# Mutating a minibinder against an archaeal L7Ae-family protein

A phenylalanine at the start of a short helix presents its ring on the surface of the target, near a second phenylalanine in a loop. The target is a ribosomal L7Ae/L30e/S12e/Gadd45 family protein from a DPANN group archaeon, possibly a single domain of it.

Target sequence: MIFADELKNLQRASKEQNIIIGSKYIKKSLLAKEIDSVFVSKNFYHQKTSLANLLISAGVKINATEMTNFELANHCRKTFPVSIVAVKSQKQ

Starting binder, 76 residues: SDDDEEEREFEIEEFIEDVFEEIRKELEKKGKTSKKALFREVKKRLAEYMEKYPEFFDANKEVFIKAYKKVAKKYQ

Computed backbone of the complex, before any changes:
């Protein structure tokens, strides 16, 4: 379950162009330790178990939503389905 | 941009592949391994998504068609 405040933070990150979309680019960015947290669609754990385990091992917070890929896409301001989106880490 | 287009194509292909795999696993649990049943149920599920979220399919019509053909080859 995810709270509305977390979704507003995702929308803010999206407007600031501070997100990474998709499992391919998220894997690359994780290796560079540039990921603060991720938001995933409701079937993500079933479909992407290997990536989920990798994110957990790296200590990345996973916001498991009950949203379809289309609903999550709306929160990321995208017109295509999105299964996973990462909020980038801020550098000091 | 070109990066946005690549992300869009990749995510649409993954979405369609996820539908195929989800349906295949559901049918396998029922002892149904027919390719005819798989394609029928996949098309039904995709039609349901198109009814619920028509704007996403309208905005990406050609990409969805191309992605469906590409993914479907893996299951024929």
């Amino acid at each position: 379950m995810i709270f509305a405040d977390e979704l507003k933070n995702l929308q803010r990150a999206s407007k600031e162009q501070n997100i990474i979309i998709g499992s391919k680019y998220i894997k690359k960015s994780l290796l560079a330790k540039e990921i603060d947290s991720v938001f995933v669609s409701k079937n993500f754990y079933h479909q992407k178990t290997s990536l989920a385990n990798l994110l957990i091992s790296a200590g990345v917070k996973i916001n498991a939503t009950e949203m379809t890929n289309f609903e999550l896409a709306n929160h990321c301001r995208k017109t295509f389905p999105v299964s996973i989106v990462a909020v980038k880490s801020q550098k000091q | 941009s070109d990066d946005d287009e690549e992300e869009r194509e990749f995510e649409i292909e993954e979405f369609i592949e996820d539908v195929f795999e989800e349906i295949r696993k559901e049918l396998e649990k029922k002892g149904k391994t027919s390719k005819k049943a798989l394609f029928r149920e996949v098309k039904k599920r995709l039609a349901e998504y198109m009814e619920k979220y028509p704007e996403f399919f309208d905005a990406n019509k050609e990409v969805f068609i191309k992605a469906y053909k590409k993914v479907a080859k893996k299951y024929q």

All structures and binding outcomes here were computed, and none was tested experimentally.

The starting binder laid helix 1 along target Lys24, Tyr25, Phe80 and Lys48, while residues from helices 1, 2 and 3 and a loop surrounded target Phe70. Each variant was compared with the template, the best design up to that point.

## E11K + E14D

In this binder, E11K + E14D was predicted to reduce binding sharply. Binder Glu11 had rested against target Ile21, Gly22 and Phe80, and Glu14 had grazed target Ser23 and Lys48. A new positive charge may have been unwelcome near that lysine, but the variant could not be placed reliably on the target, so the cause remained uncertain.

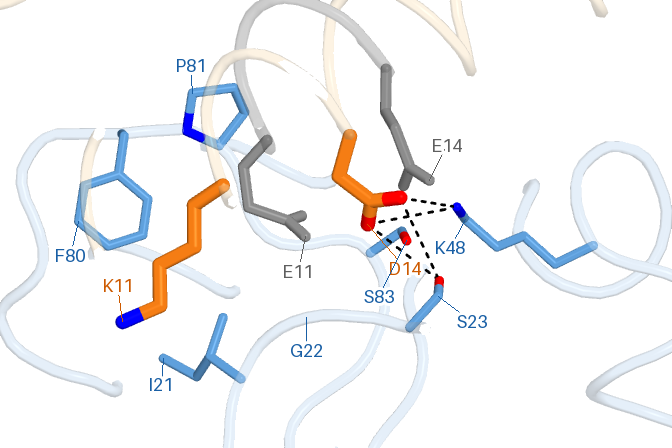
E11K + E14D near target Ile21, Lys48 and Phe80, with old side chains gray, new ones orange and target residues blue. In every panel, a dashed line is a polar contact in that particular model; only those that persist from model to model count as bonds in the text.

## E7F + E11V

E7F + E11V may have rendered the binder less potent than the template, according to the prediction. Both glutamates had leaned on target rings, Glu7 on Tyr25 and Glu11 on Phe80. Hydrophobic replacements might seem suited to such neighbors, yet no dependable binding geometry emerged to explain the loss.

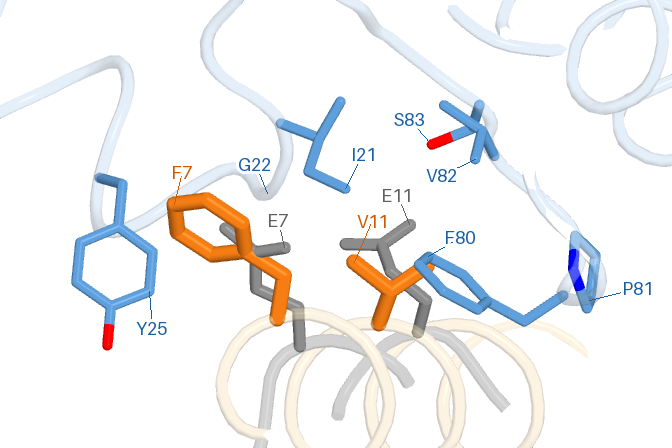
E7F + E11V beside target Ile21, Tyr25 and Phe80.

## D18T + E22S

From what the model said, D18T + E22S likely had little effect on binding. Binder Thr18 still touched target Gln47 but lacked the aspartate's salt bridge to Lys48, and binder Ser22 gave up only marginal contacts. The bridge therefore seemed dispensable in this setting. The template was retained.

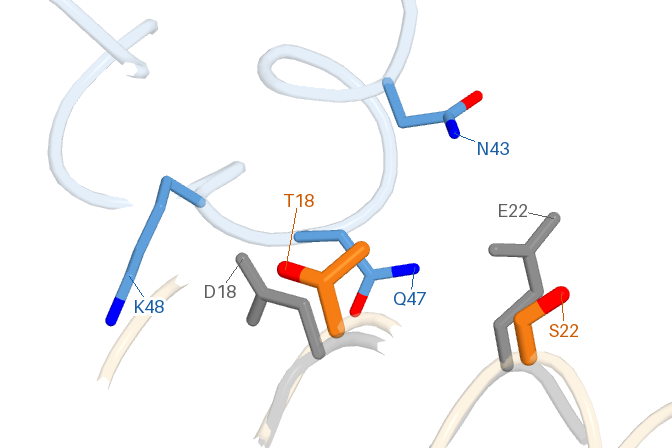
D18T + E22S with target Asn43, Gln47 and Lys48.

## Y53K

Carrying Y53K, the binder formed a weaker predicted interaction than the template did. Its loop residue Tyr53 had covered target Phe70 and hydrogen-bonded to Thr68 and Glu71. A flexible, charged lysine is probably a poor substitute for a ring here, although the variant's position on the target was uncertain.

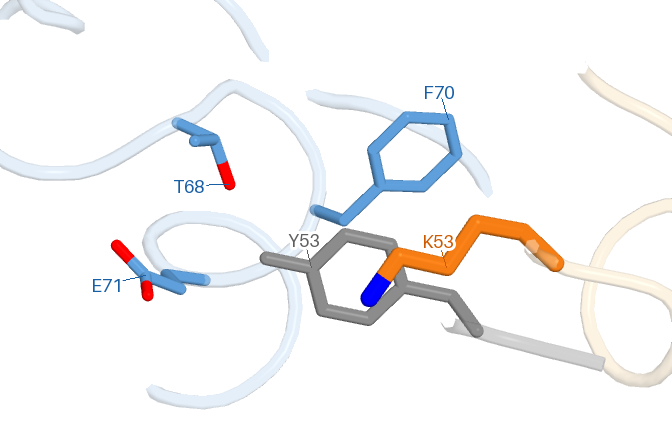
Y53K beside target Thr68, Phe70 and Glu71.

## V63L

The computed verdict on V63L was improved binding. Neither valine nor leucine at this helix 3 position touched the target consistently, though binder Arg8 gained a hydrogen bond to target Thr79. The effect was presumably indirect, perhaps through packing within the binder. V63L entered the template.

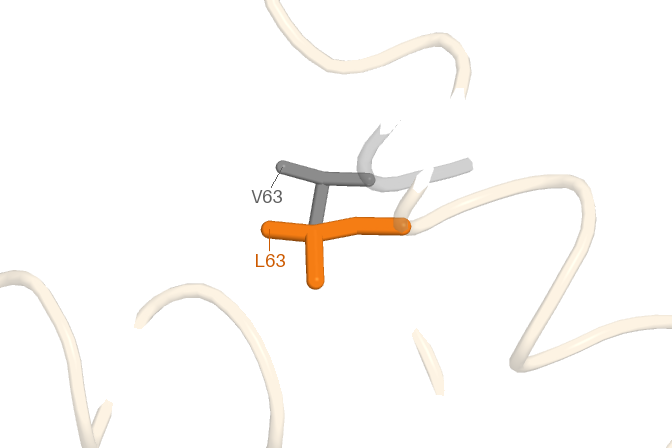
V63L, with no target residue near enough to be drawn.

## E11N + D18Q

In this binder, E11N + D18Q reduced predicted binding. The template's Glu11 had hydrogen-bonded to target Ser83; the shorter asparagine kept only the contact with target Phe80. Binder Gln18 exchanged the salt bridge to target Lys48 for a hydrogen bond to Asn69, and binder Ile12 left target Pro81. Either mutation could have been responsible.

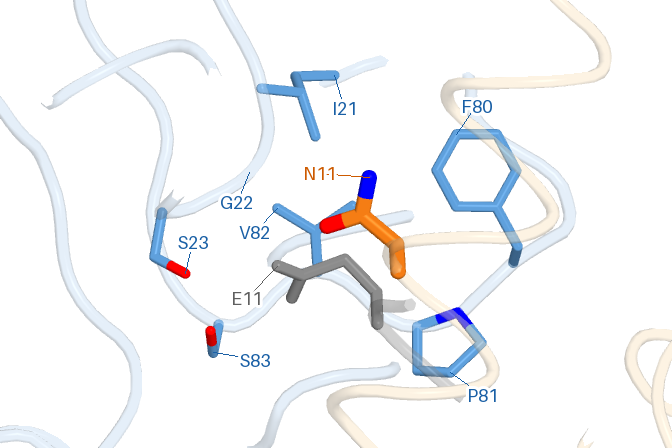
E11N among target Ile21, Phe80 and Ser83.

## F10Q

F10Q may have made the binder more potent than the template, by the model's estimate. Binder Phe10 had only brushed target Ser23, and glutamine brushed Ser23 and Lys24. An amide plausibly suited this polar edge better than a poorly buried ring, though such light contacts explained little. F10Q was carried forward.

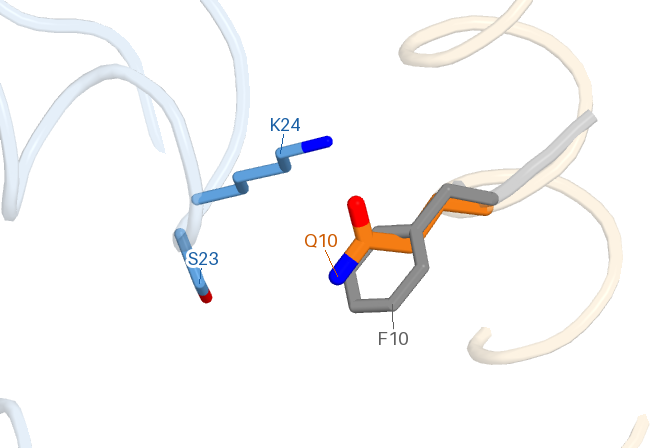
F10Q next to target Ser23 and Lys24.

## E14D

From what the model said, E14D likely diminished binding. Binder Glu14 had lain loosely near target Ser23, Lys48 and Ser83, whereas the shorter aspartate formed a salt bridge with Lys48. Other contacts along helix 1 shifted, and binder Glu6 lost its hydrogen bond to target Tyr25. A new salt bridge was thus no guarantee of a better interface.

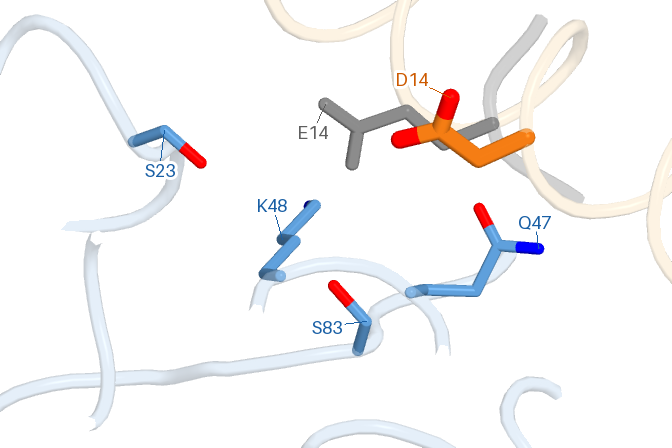
E14D near target Ser23, Lys48 and Ser83.

## E7I + Q10D

With E7I + Q10D, the modelled interaction roughly matched that of the template. Binder Ile7 extended the glutamate's contact with target Tyr25 to Ile21 and Phe80, and binder Asp10 turned a light touch on target Lys24 into a salt bridge. Both looked chemically complementary, but together they brought no clear gain and were not kept.

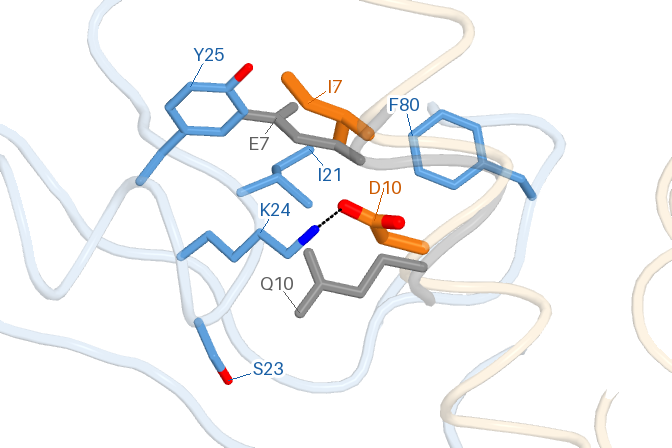
E7I + Q10D with target Ile21, Lys24, Tyr25 and Phe80.

## Q10S + Y53I + N60W

The predicted verdict on Q10S + Y53I + N60W was reduced binding. Binder Trp60 preserved the asparagine's hydrogen bond to the backbone of target Thr79 and also reached Phe80. However, binder Ser10 fell out of contact, Ile53 offered target Phe70 no aromatic partner, and Arg8 lost its bond to target Thr79. The individual effects could not be separated.

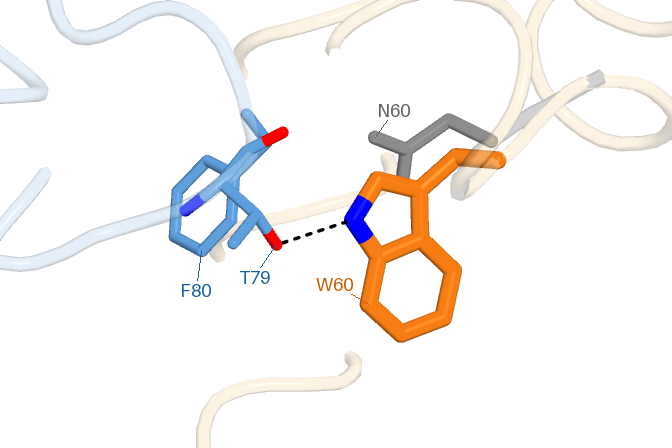
N60W beside target Thr79 and Phe80.

## Y53M + F56S

In this binder, Y53M + F56S greatly reduced predicted binding. Binder Phe56 had spanned target Phe70, Ala73, Asn74, Thr79 and Phe80. Serine kept only Phe70 and a hydrogen bond to the Thr79 backbone, while binder Met53 still touched target Phe70. Losing the broad ring at position 56 was a plausible cause, though not an isolated one.

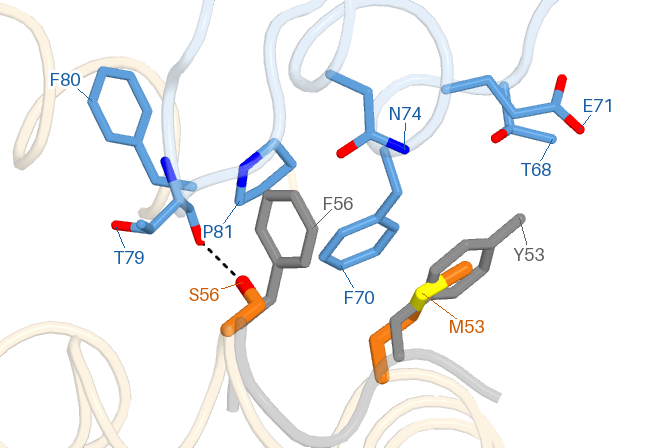
Y53M + F56S around target Phe70, Asn74, Thr79 and Phe80.

## E7A + E21R + N60T

E7A + E21R + N60T was expected to render the binder far less potent than the template. Binder Ala7 still met target Tyr25 and added Ile21, while Arg21 lost a faint contact with target Gln47. Binder Thr60 lacked the asparagine's backbone bond to target Thr79, and Arg8 also released that residue. Loosening this attachment may have contributed.

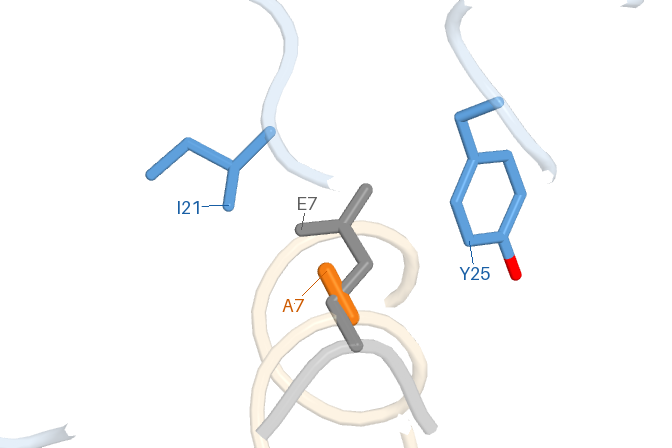
E7A with target Ile21 and Tyr25.

## E11R + F57V

From what the model said, E11R + F57V likely diminished binding severely. Binder Arg11 touched target Phe80 but lost the glutamate's contacts with Ile21 and Ser83. Binder Val57, smaller than phenylalanine, no longer reached target Phe70. Binder Glu6 and Glu7 also let go of target Tyr25, suggesting that the disturbance spread along helix 1.

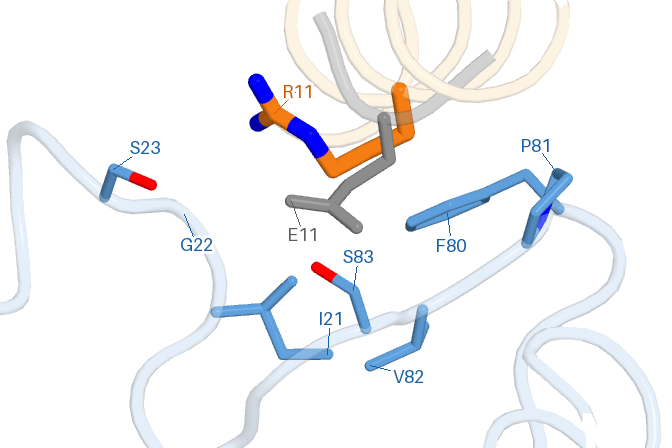
E11R among target Ile21, Phe80 and Ser83.

## E7Q + F56Q

Carrying E7Q + F56Q, the binder formed a much weaker computed interaction than the template did. Its Gln7 preserved the contact with target Tyr25. Its Gln56 hydrogen-bonded to the backbone of target Phe70 but abandoned Ala73, Asn74 and Phe80. As with serine, a polar bond apparently could not replace the ring's broad hydrophobic surface.

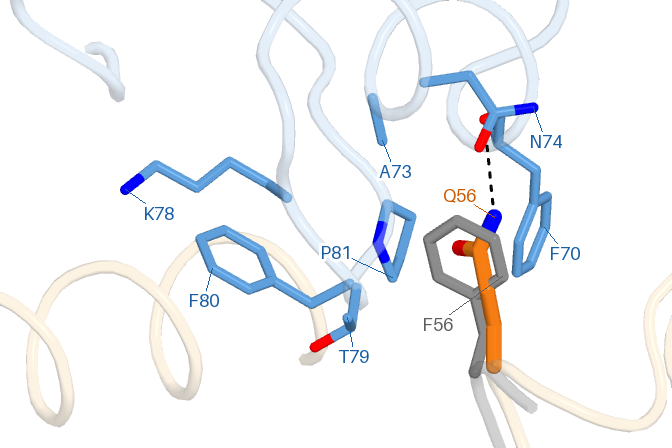
F56Q near target Phe70, Ala73, Thr79 and Phe80.

## E11A + E14D + R40L

The model's verdict on E11A + E14D + R40L was improved binding. Binder Ala11 touched only target Phe80, giving up Ile21 and Ser83, while Asp14 now hydrogen-bonded to the side chain and backbone of target Ser23. Binder Gln10 settled against target Gly22 and Lys24. Position 40, in helix 2, stayed clear of the target.

E14D alone had lowered predicted binding, so its value seemed to depend on context; a small residue at position 11 may have let helix 1 sit differently. All three mutations joined the template.

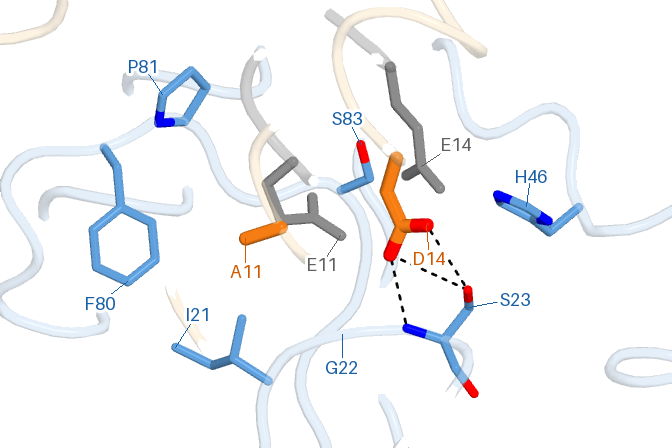
E11A + E14D near target Gly22, Ser23, Phe80 and Ser83.

## E22D + Y53N + F57Y

In this binder, E22D + Y53N + F57Y lowered predicted binding. Binder position 22 remained peripheral. Binder Asn53 still touched target Phe70, but with a small polar group, and Tyr57 lost the contact its phenylalanine had made there. Thinner aromatic cover over target Phe70 was a reasonable explanation.

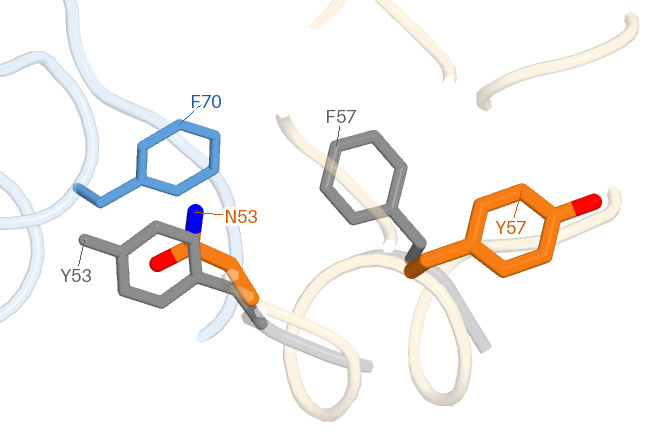
Y53N + F57Y beside target Phe70.

## E6R + K25R

E6R + K25R may have rendered the binder more potent than the template, as modelled. Binder Arg6 stayed against target Tyr25 without the glutamate's hydrogen bond. Binder Arg25 reached target His46, which the lysine had not, and Asp14 gained contacts with target Lys48. Arginine's flat guanidinium group can lie against rings, which might have helped at either position. Both mutations were kept.

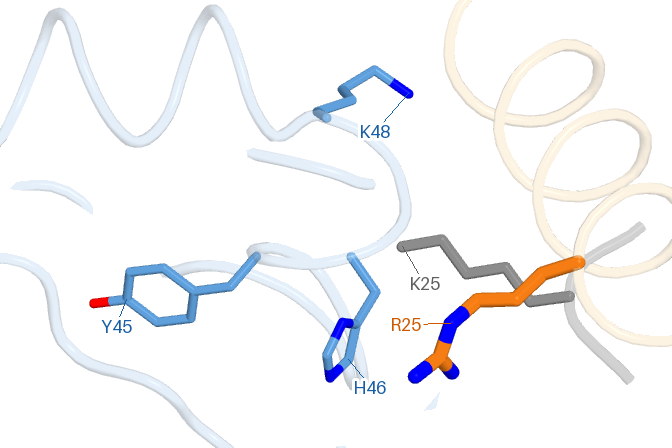
K25R with target Tyr45, His46 and Lys48.

## A11S + F15Q

From what the model said, A11S + F15Q likely weakened binding greatly. Binder Ser11 retained target Phe80 and added a hydrogen bond to the Pro81 backbone. Binder Phe15 had bridged target Asn69, Phe70 and Pro81, but glutamine reached only Pro81. Binder Glu7 also left target Tyr25. The missing ring was a likely culprit, although serine could have contributed.

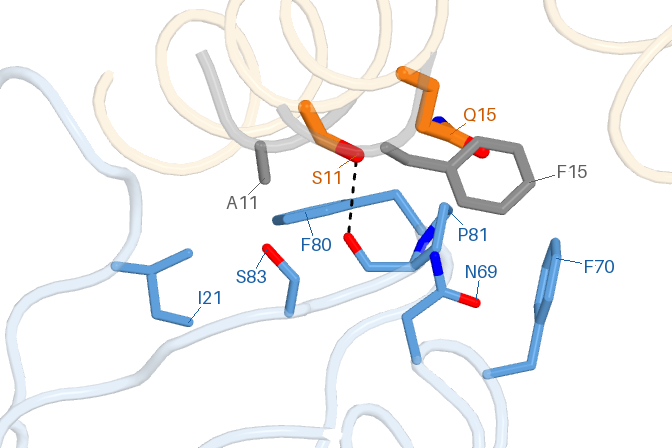
A11S + F15Q among target Asn69, Phe70, Phe80 and Pro81.

## What the target asks of a binder

The best design carried E6R + F10Q + E11A + E14D + K25R + R40L + V63L. It had a confidently modelled interface and far better predicted binding than the starting binder.

Final sequence: SDDDEREREQAIEDFIEDVFEEIRRELEKKGKTSKKALFLEVKKRLAEYMEKYPEFFDANKELFIKAYKKVAKKYQ

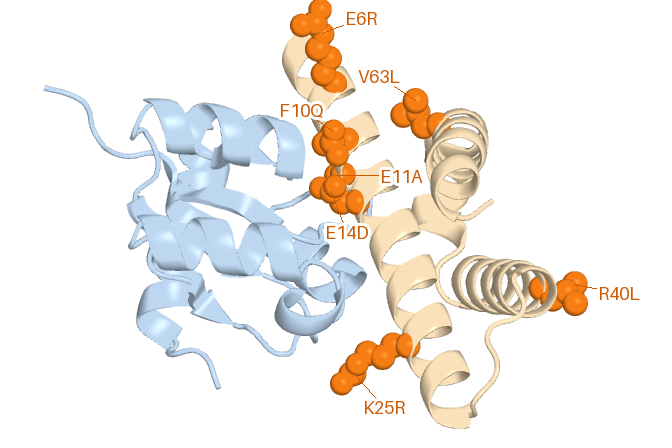
The final complex, with the target pale blue, the binder pale orange and side chains that differ from the start as orange spheres.

The predictions favor an aromatic cluster around target Phe70, supplied by binder Phe15, Tyr49, Tyr53, Phe56 and Phe57, with Phe56 extending to target Phe80 and Phe64 covering target Pro81. Every variant that altered position 15, 53, 56 or 57 fared worse, although only Y53K was tested alone. Beside the cluster, they favor keeping binder Asn60 bonded to the backbone of target Thr79.

Along helix 1, they favor glutamine over phenylalanine at position 10, and alanine at 11 together with aspartate at 14, facing target Phe80 and Ser23. Arginines at 6 and 25 were favored as a pair, against target Tyr25 and His46. Away from the interface, leucine was preferred at 63.

The predictions argue against replacing the central rings with small or polar side chains, and they caution against lysine or arginine at binder position 11. They give little reason to add salt bridges or hydrogen bonds for their own sake, especially at the expense of hydrophobic contact.